Q: The target is the ribosome assembly RNA-binding protein YhbY from a Coxiellaceae bacterium.

Target sequence: MNKHELLELRRECHHLKPVIWLGNQGYTDAVAAEIERALDSHELIKIKVNTADKAERDSLANHLCESHHAELIQRIGQTVCIYRESGDNE

Starting nanobody, numbered sequentially: EVQLVESGGGLVQAGGSLRLSCAASGSISDVGASRWYRQAPGKQRELVASIFSAGFAKYVDSVKGRFTISRDNAENTLYLQMNSLKPEDTAVYYCWDVAYGAGGPEYWGQGTQVTVSS

A model of the two together, with the target as the first chain:
């Protein structure tokens, strides 16, 4: 991803609402399936990571990107924006 | 429930221009991407262009520099400005949108025919 594309996607993130909430139940198979569907449909999504521990939030954000082969676009407070081009856009 | 209606297609000579419109009825989420697809006779439907809610646009290589996707949020309308048209652009053009959210539905228009003669 080039710098211009990253900056444009960060601008887009500002307007997004969270589509998925990760709470005390954590990252489950059901949540992973929701994230896959959301990335396929929207490519750019915002996820709320509601944990009390910042280190856990950071670790989970990295795990999300690795597991779903998504790019980390932006982290703001307890939210993270991730991006993955769908096959339909290639 | 949302309905998408395309208009603006027609017959033009190569090198000409057309502007397609896609009017949305009902409530569409104000986030996510909108897209134009096209389907030529005997071929599969292909992506042409997409635009995110704040204006970031992406295009398939074959239309870059010739087509411009845009969006009028006040009018709930998606546009495709098509310049320097070629016969290979001949297709039925469809608009597409999806409600932003987990498991939101996809919406397709009925299509508008674009025919480019040499």

A: All structures here are computed rather than measured, so every effect on binding is a prediction.

Q: What do the binder swaps p.Val31Ile in CDR1 and p.Tyr100Arg in CDR3 do?

A: Predicted affinity decreases, so the starting design remains the baseline. Position 31 makes no steady contact either way. Tyr100 lies against the target's Leu16, Lys17, Val19 and His42 and hydrogen-bonds to the backbone of Lys17 and Lys46, whereas arginine only grazes the surface. A flexible, charged chain probably suits this partly hydrophobic patch less than a ring. The binder's Ser53 and Lys58 also lose their bonds to target Glu12 and Glu43, respectively.

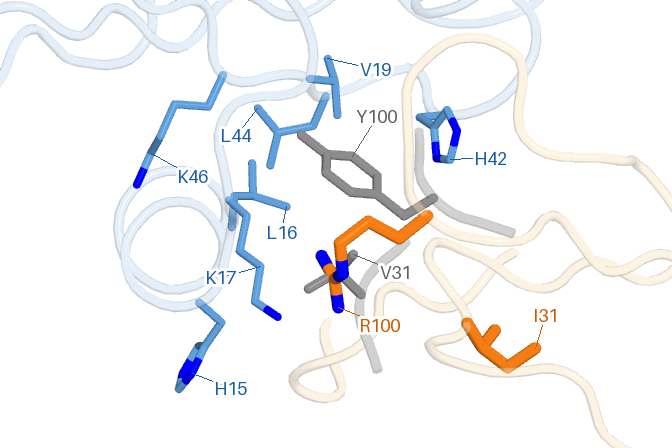
p.Tyr100Arg and p.Val31Ile with target Leu16, Lys17, Val19 and His42; old side chains are gray, new ones orange and target residues blue. The close-ups each come from a single predicted structure, whose polar contacts are dashed; the text counts only contacts that most of the models share.

Q: What about p.Lys58Ile in CDR2 with p.Tyr100Trp?

A: This is a large predicted loss, and the variant is dropped. Lys58 forms salt bridges with the target's Glu43 and Glu85 and a hydrogen bond to Tyr83, which isoleucine cannot do. No reliable binding arrangement emerges, so the two effects cannot be separated.

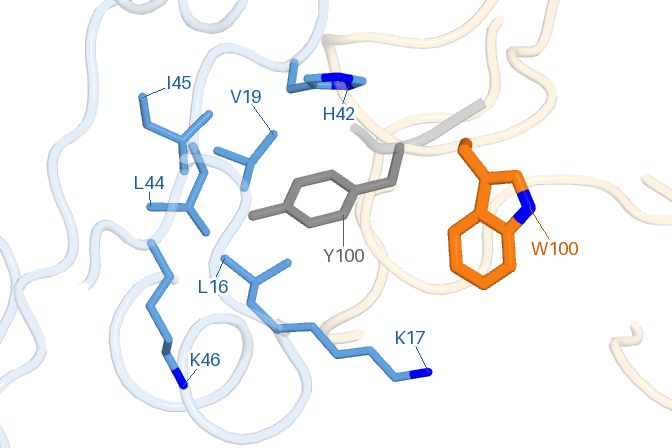
p.Tyr100Trp laid onto the earlier design's pose, with target Leu16, Val19 and His42.

Q: And p.Asp30Arg in CDR1 with p.Ala54Ser in CDR2?

A: The modelled interaction gets much weaker; the baseline stays. Neither residue at 30 touches the target steadily. Ser54 adds a hydrogen bond to target Glu12 but gives up alanine's packing against His15, while the binder's Gly55 and Phe56 lose their backbone bonds to Glu12. The hydroxyl may disturb the loop's fit.

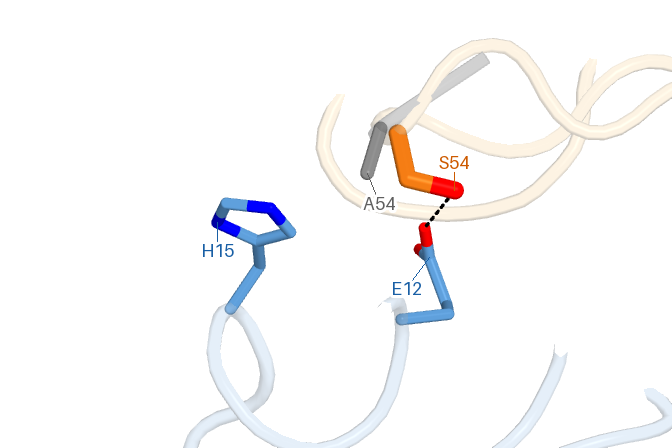
p.Ala54Ser with target Glu12 and His15.

Q: How does p.Lys58Pro with p.Tyr100Trp fare?

A: It is expected to hurt badly and is set aside. The complex cannot be modelled with confidence. Proline removes the charge facing the target's glutamates and may distort the backbone, though tryptophan could also contribute.

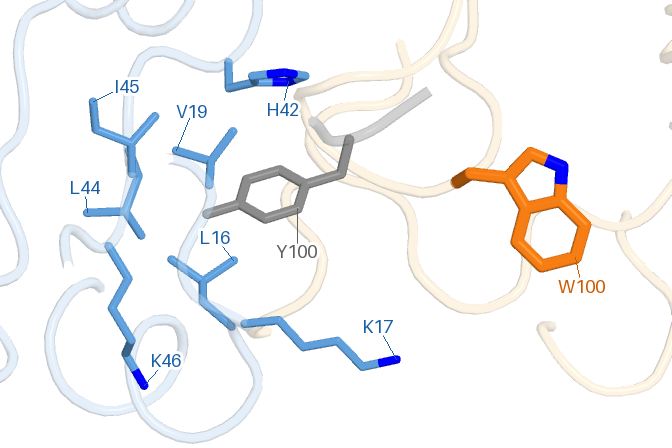
p.Tyr100Trp overlaid on the earlier pose, with target Lys17, Val19 and Ile45.

Q: What happens with p.Ala33Leu in CDR1?

A: Predicted affinity increases, making this the new baseline. Alanine makes no steady contact, but leucine reaches the target's His42 and Glu43, apparently filling unused space. The binder's nearby Arg35 also gains a salt bridge to Glu43.

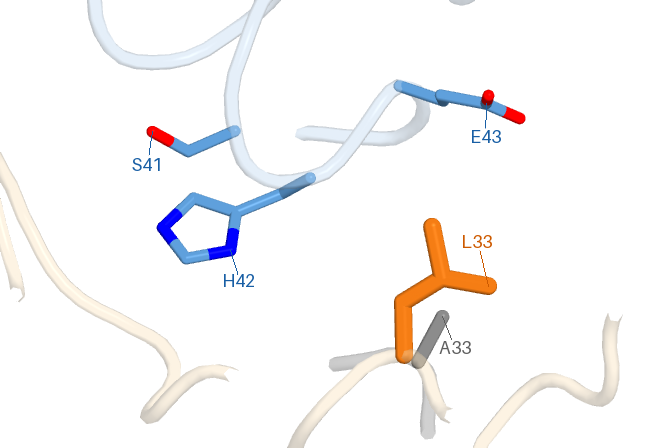
p.Ala33Leu with target Ser41, His42 and Glu43.

Q: And p.Ala54Ser by itself?

A: It gives a predicted loss and is not kept. Serine retains the backbone bond to target Glu12 but loses alanine's packing on Glu12 and His15. The binder's Gly55 and Phe56 again lose their backbone bonds, suggesting that this turn sits better with a plain methyl group.

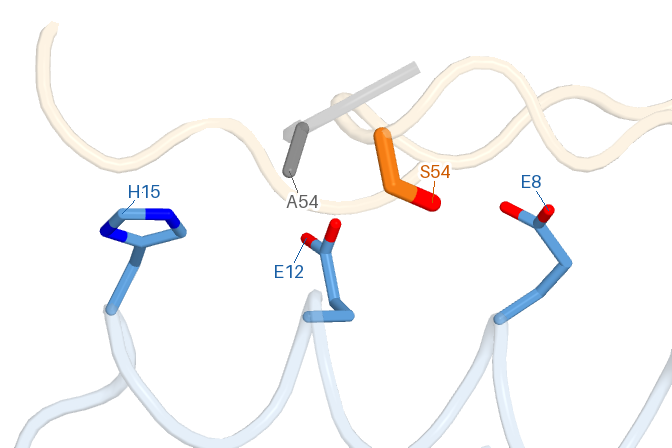
p.Ala54Ser with target Glu8, Glu12 and His15.

Q: What follows from p.Leu33Thr with p.Phe56Thr in CDR2?

A: Predicted affinity falls sharply, leaving the baseline unchanged. Thr33 trades leucine's packing for a hydrogen bond to the backbone of target His42. Phe56 covers the target helix at Glu5, Glu8, Leu9 and Glu12; threonine bonds to Arg11 and Glu12 but leaves Glu5 and Leu9. The binder's Arg35 loses its salt bridge too. The new polar contacts seemingly cannot repay these losses.

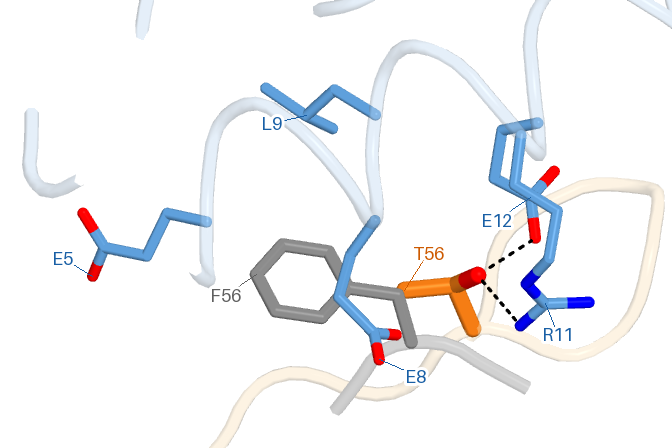
p.Phe56Thr with target Glu5, Glu8, Leu9, Arg11 and Glu12.

Q: How about p.Arg35Leu in CDR1 with p.Ala99Ser in CDR3?

A: The pair is expected to hurt greatly and is discarded. No dependable pose is found. Ala99 only brushes target His42, so losing Arg35's salt bridge to Glu43 is the likelier cause, though it is not isolated.

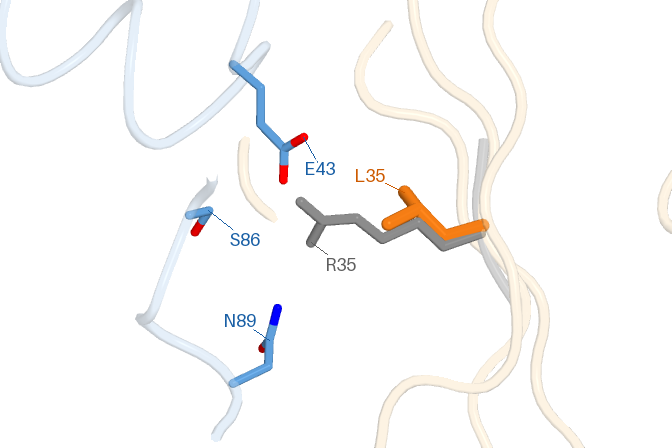
p.Arg35Leu laid onto the earlier pose, with target Glu43, Ser86 and Asn89.

Q: What of p.Gly55Val in CDR2 with p.Gly103Pro in CDR3?

A: A large predicted loss leaves the baseline in place. Val55 loses glycine's backbone bond to target Glu12 and merely skims Glu8, and the binder's residues 53 and 54 lose their backbone bonds to Glu12 as well. The turn may need glycine's flexibility. Position 103 has no steady contact either way, but proline could reshape CDR3.

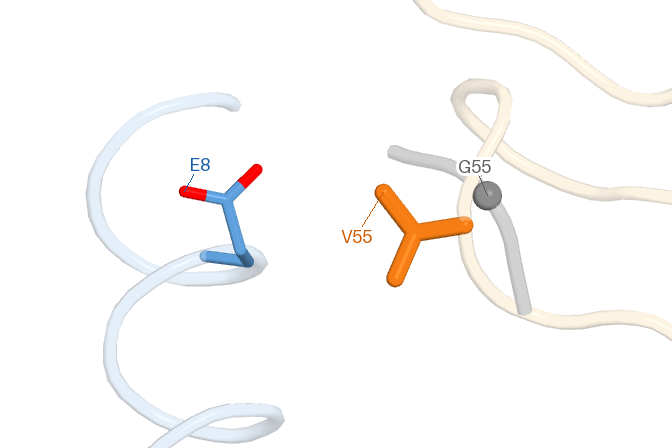
p.Gly55Val with target Glu8, the old binder laid onto the new pose.

Q: And p.Phe56Leu with p.Val98Ala in CDR3?

A: The modelled interaction gets weaker, so neither is kept. Leu56 preserves most of the helix contacts but misses target Glu5. Ala98 hardly reaches His42, where valine packs against both Ser41 and His42. The binder's Ser53 also lets go of Glu12. Smaller side chains probably cover too little, despite new contacts around target Ser41.

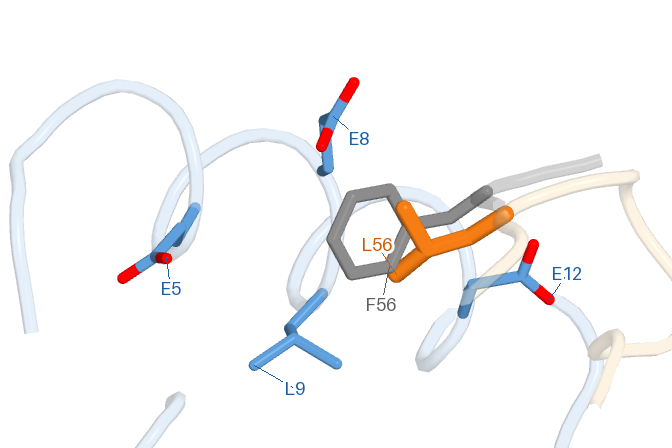
p.Phe56Leu with target Glu5, Glu8, Leu9 and Glu12.

Q: What does p.Val31Ile do alone?

A: Predicted affinity is essentially unchanged, and the baseline stays. Neither side chain contacts the target steadily, which points to Arg100 as the trouble in the first variant.

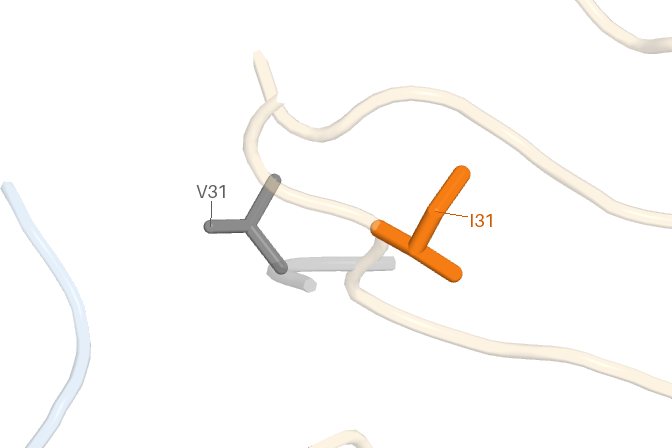
p.Val31Ile, with no target residue close enough to draw.

Q: How does p.Lys58Gln with p.Tyr100Asp turn out?

A: Predicted affinity drops steeply, and the variant is left behind. Its placement on the target is uncertain. Glutamine cannot form lysine's salt bridges, and aspartate puts a short, charged group where a ring covers target Leu16, Val19 and Ile45. Either could be responsible.

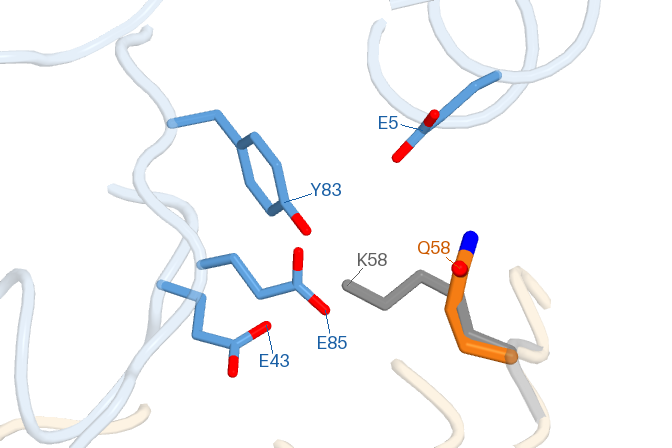
p.Lys58Gln laid onto the earlier pose, with target Glu43, Tyr83 and Glu85.

Q: What about p.Val31Ile with p.Gly32Asn in CDR1?

A: This is a predicted gain, and both enter the baseline. Unlike glycine, Asn32 packs against target His42 and hydrogen-bonds to its side chain and backbone, though the binder's Ser53 and Val98 give up some contact. Ile31 still makes no steady contact and is neutral alone, so asparagine probably supplies the benefit.

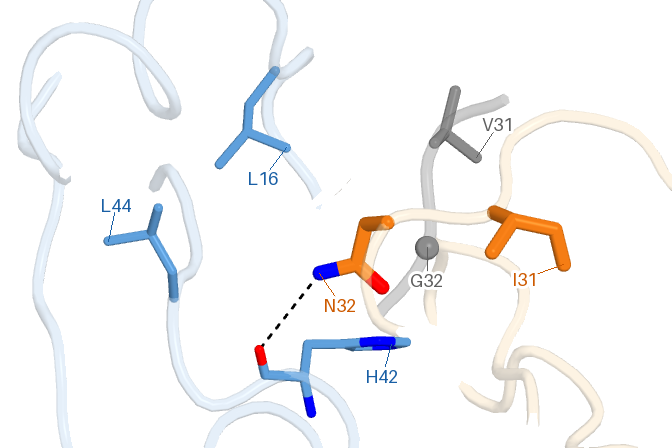
p.Gly32Asn and p.Val31Ile with target Leu16, His42 and Leu44.

Q: And p.Ser53Arg in CDR2 with p.Tyr100Trp?

A: The modelled interaction gets stronger, and both are carried forward. Arg53 keeps the backbone bond to target Glu12 and adds packing on His15. Trp100 covers the same patch as tyrosine, keeping the bond to Lys17 but not Lys46. The binder's Asn32 shifts toward target Leu16, and its Ala102 gains a backbone bond with Ala38.

Neither swap can claim the credit alone. Still, tryptophan fits here, suggesting that its earlier pairings suffer from losing Lys58.

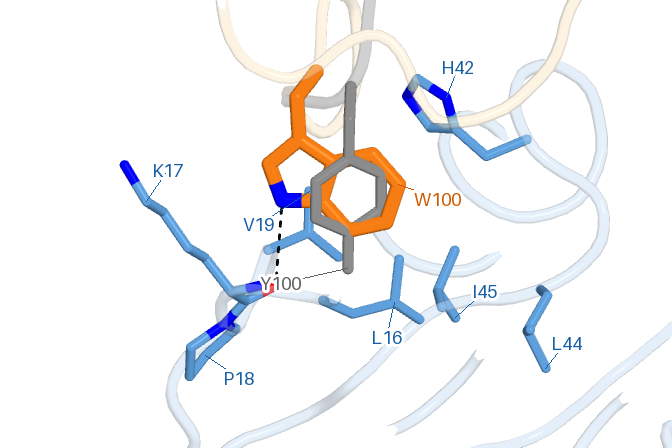
p.Tyr100Trp with target Leu16, Lys17, Val19, His42 and Ile45.

Q: What comes of p.Arg53Leu with p.Ala102Leu in CDR3?

A: They are expected to hurt, so the baseline holds. Leu53 makes the same contacts as arginine, though without a positive charge near the acidic helix. Leu102 reaches target Val19, Ile20 and Glu34 but loses the backbone bond with Ala38. Its bulk may displace the loop, but the contacts do not settle the cause.

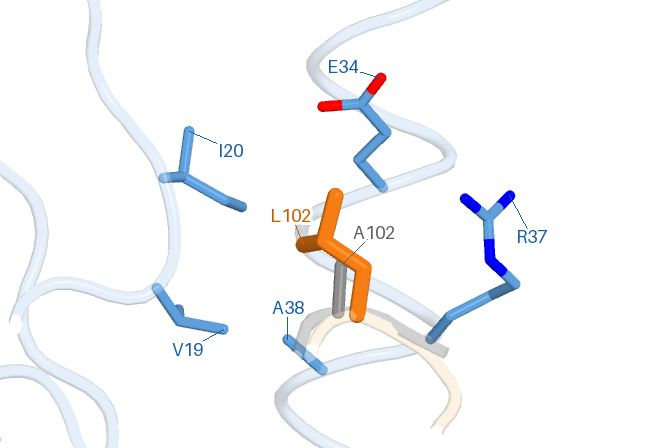
p.Ala102Leu with target Val19, Ile20, Glu34 and Ala38.

Q: How about p.Arg35Gly with p.Gly55Lys?

A: The predicted loss is large, and both are rejected. No trustworthy complex forms in the model. Glycine removes Arg35's salt bridges, now to target Glu43 and Asp88, while lysine may strain the turn that grips Glu12.

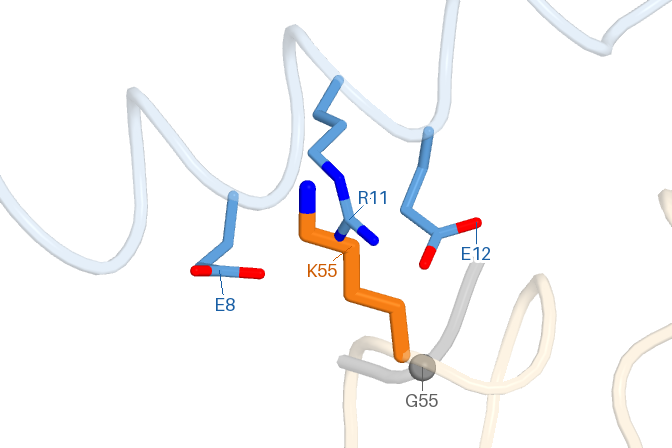
p.Gly55Lys laid onto the earlier pose, with target Glu8, Arg11 and Glu12.

Q: And p.Asp30Gln?

A: The modelled interaction is about as strong as before, so Asp30 stays. In this baseline it forms a salt bridge with target Lys17. Glutamine instead bonds to the backbone of His15, which the binder's Arg53 stops touching. The trade appears roughly even.

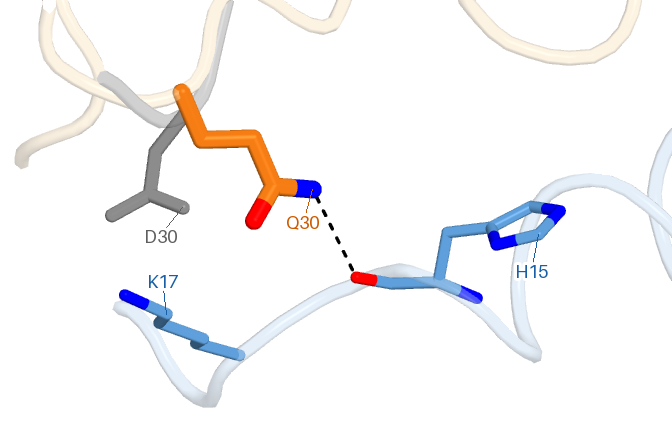
p.Asp30Gln with target His15 and Lys17.

Q: What do p.Asn32Phe and p.Arg35Tyr do together?

A: Predicted affinity decreases greatly, and neither is adopted. The binder has no convincing pose. Tyrosine lacks arginine's charge for target Glu43 and Asp88, and phenylalanine may crowd the spot where Asn32 meets Leu16.

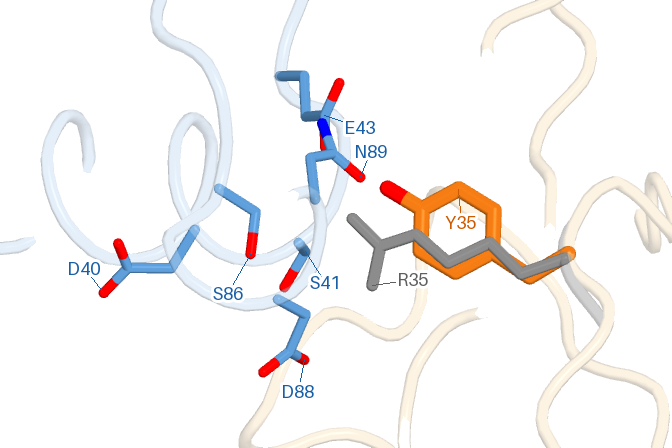
p.Arg35Tyr laid onto the earlier pose, with target Ser41, Glu43 and Asp88.

Q: Which design is best overall?

A: The one carrying p.Val31Ile, p.Gly32Asn, p.Ala33Leu, p.Ser53Arg and p.Tyr100Trp. Its predicted affinity is far higher than the starting design's, and its interface is modelled with confidence.

Final sequence: EVQLVESGGGLVQAGGSLRLSCAASGSISDINLSRWYRQAPGKQRELVASIFRAGFAKYVDSVKGRFTISRDNAENTLYLQMNSLKPEDTAVYYCWDVAWGAGGPEYWGQGTQVTVSS

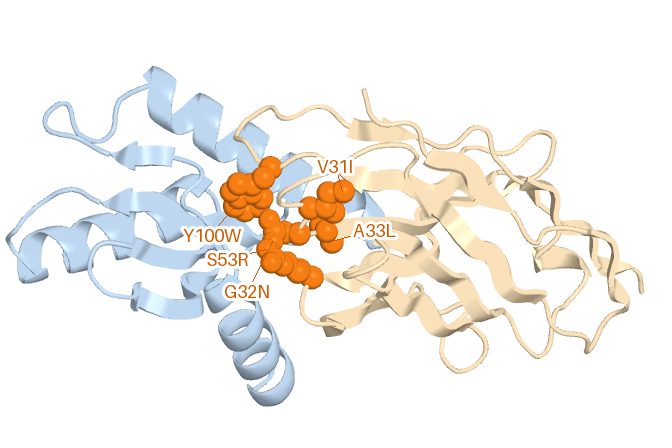
The final complex, with the target pale blue, the binder pale orange and side chains that differ from the start as orange spheres.

Q: What does this target want from a binder?

A: The predictions favor positive charges at binder positions 35 and 58, facing the target's Glu43, Glu85 and Asp88. They favor a CDR2 turn whose backbone grips Glu12, with alanine at 54, glycine at 55 and phenylalanine at 56 lying along the helix; arginine fits at 53. Around target His42, they prefer leucine at 33, asparagine at 32 and valine at 98, with an aromatic ring at 100 over Leu16, Val19 and Ile45. Positions 30 and 31 tolerate similar side chains.

They disfavor removing those positive charges, altering the turn at 54 or 55, shrinking the packing residues, enlarging 102 or putting a charge at 100. Most of these warnings come from paired swaps, so they are less certain than the single-swap evidence for Leu33 and Ala54.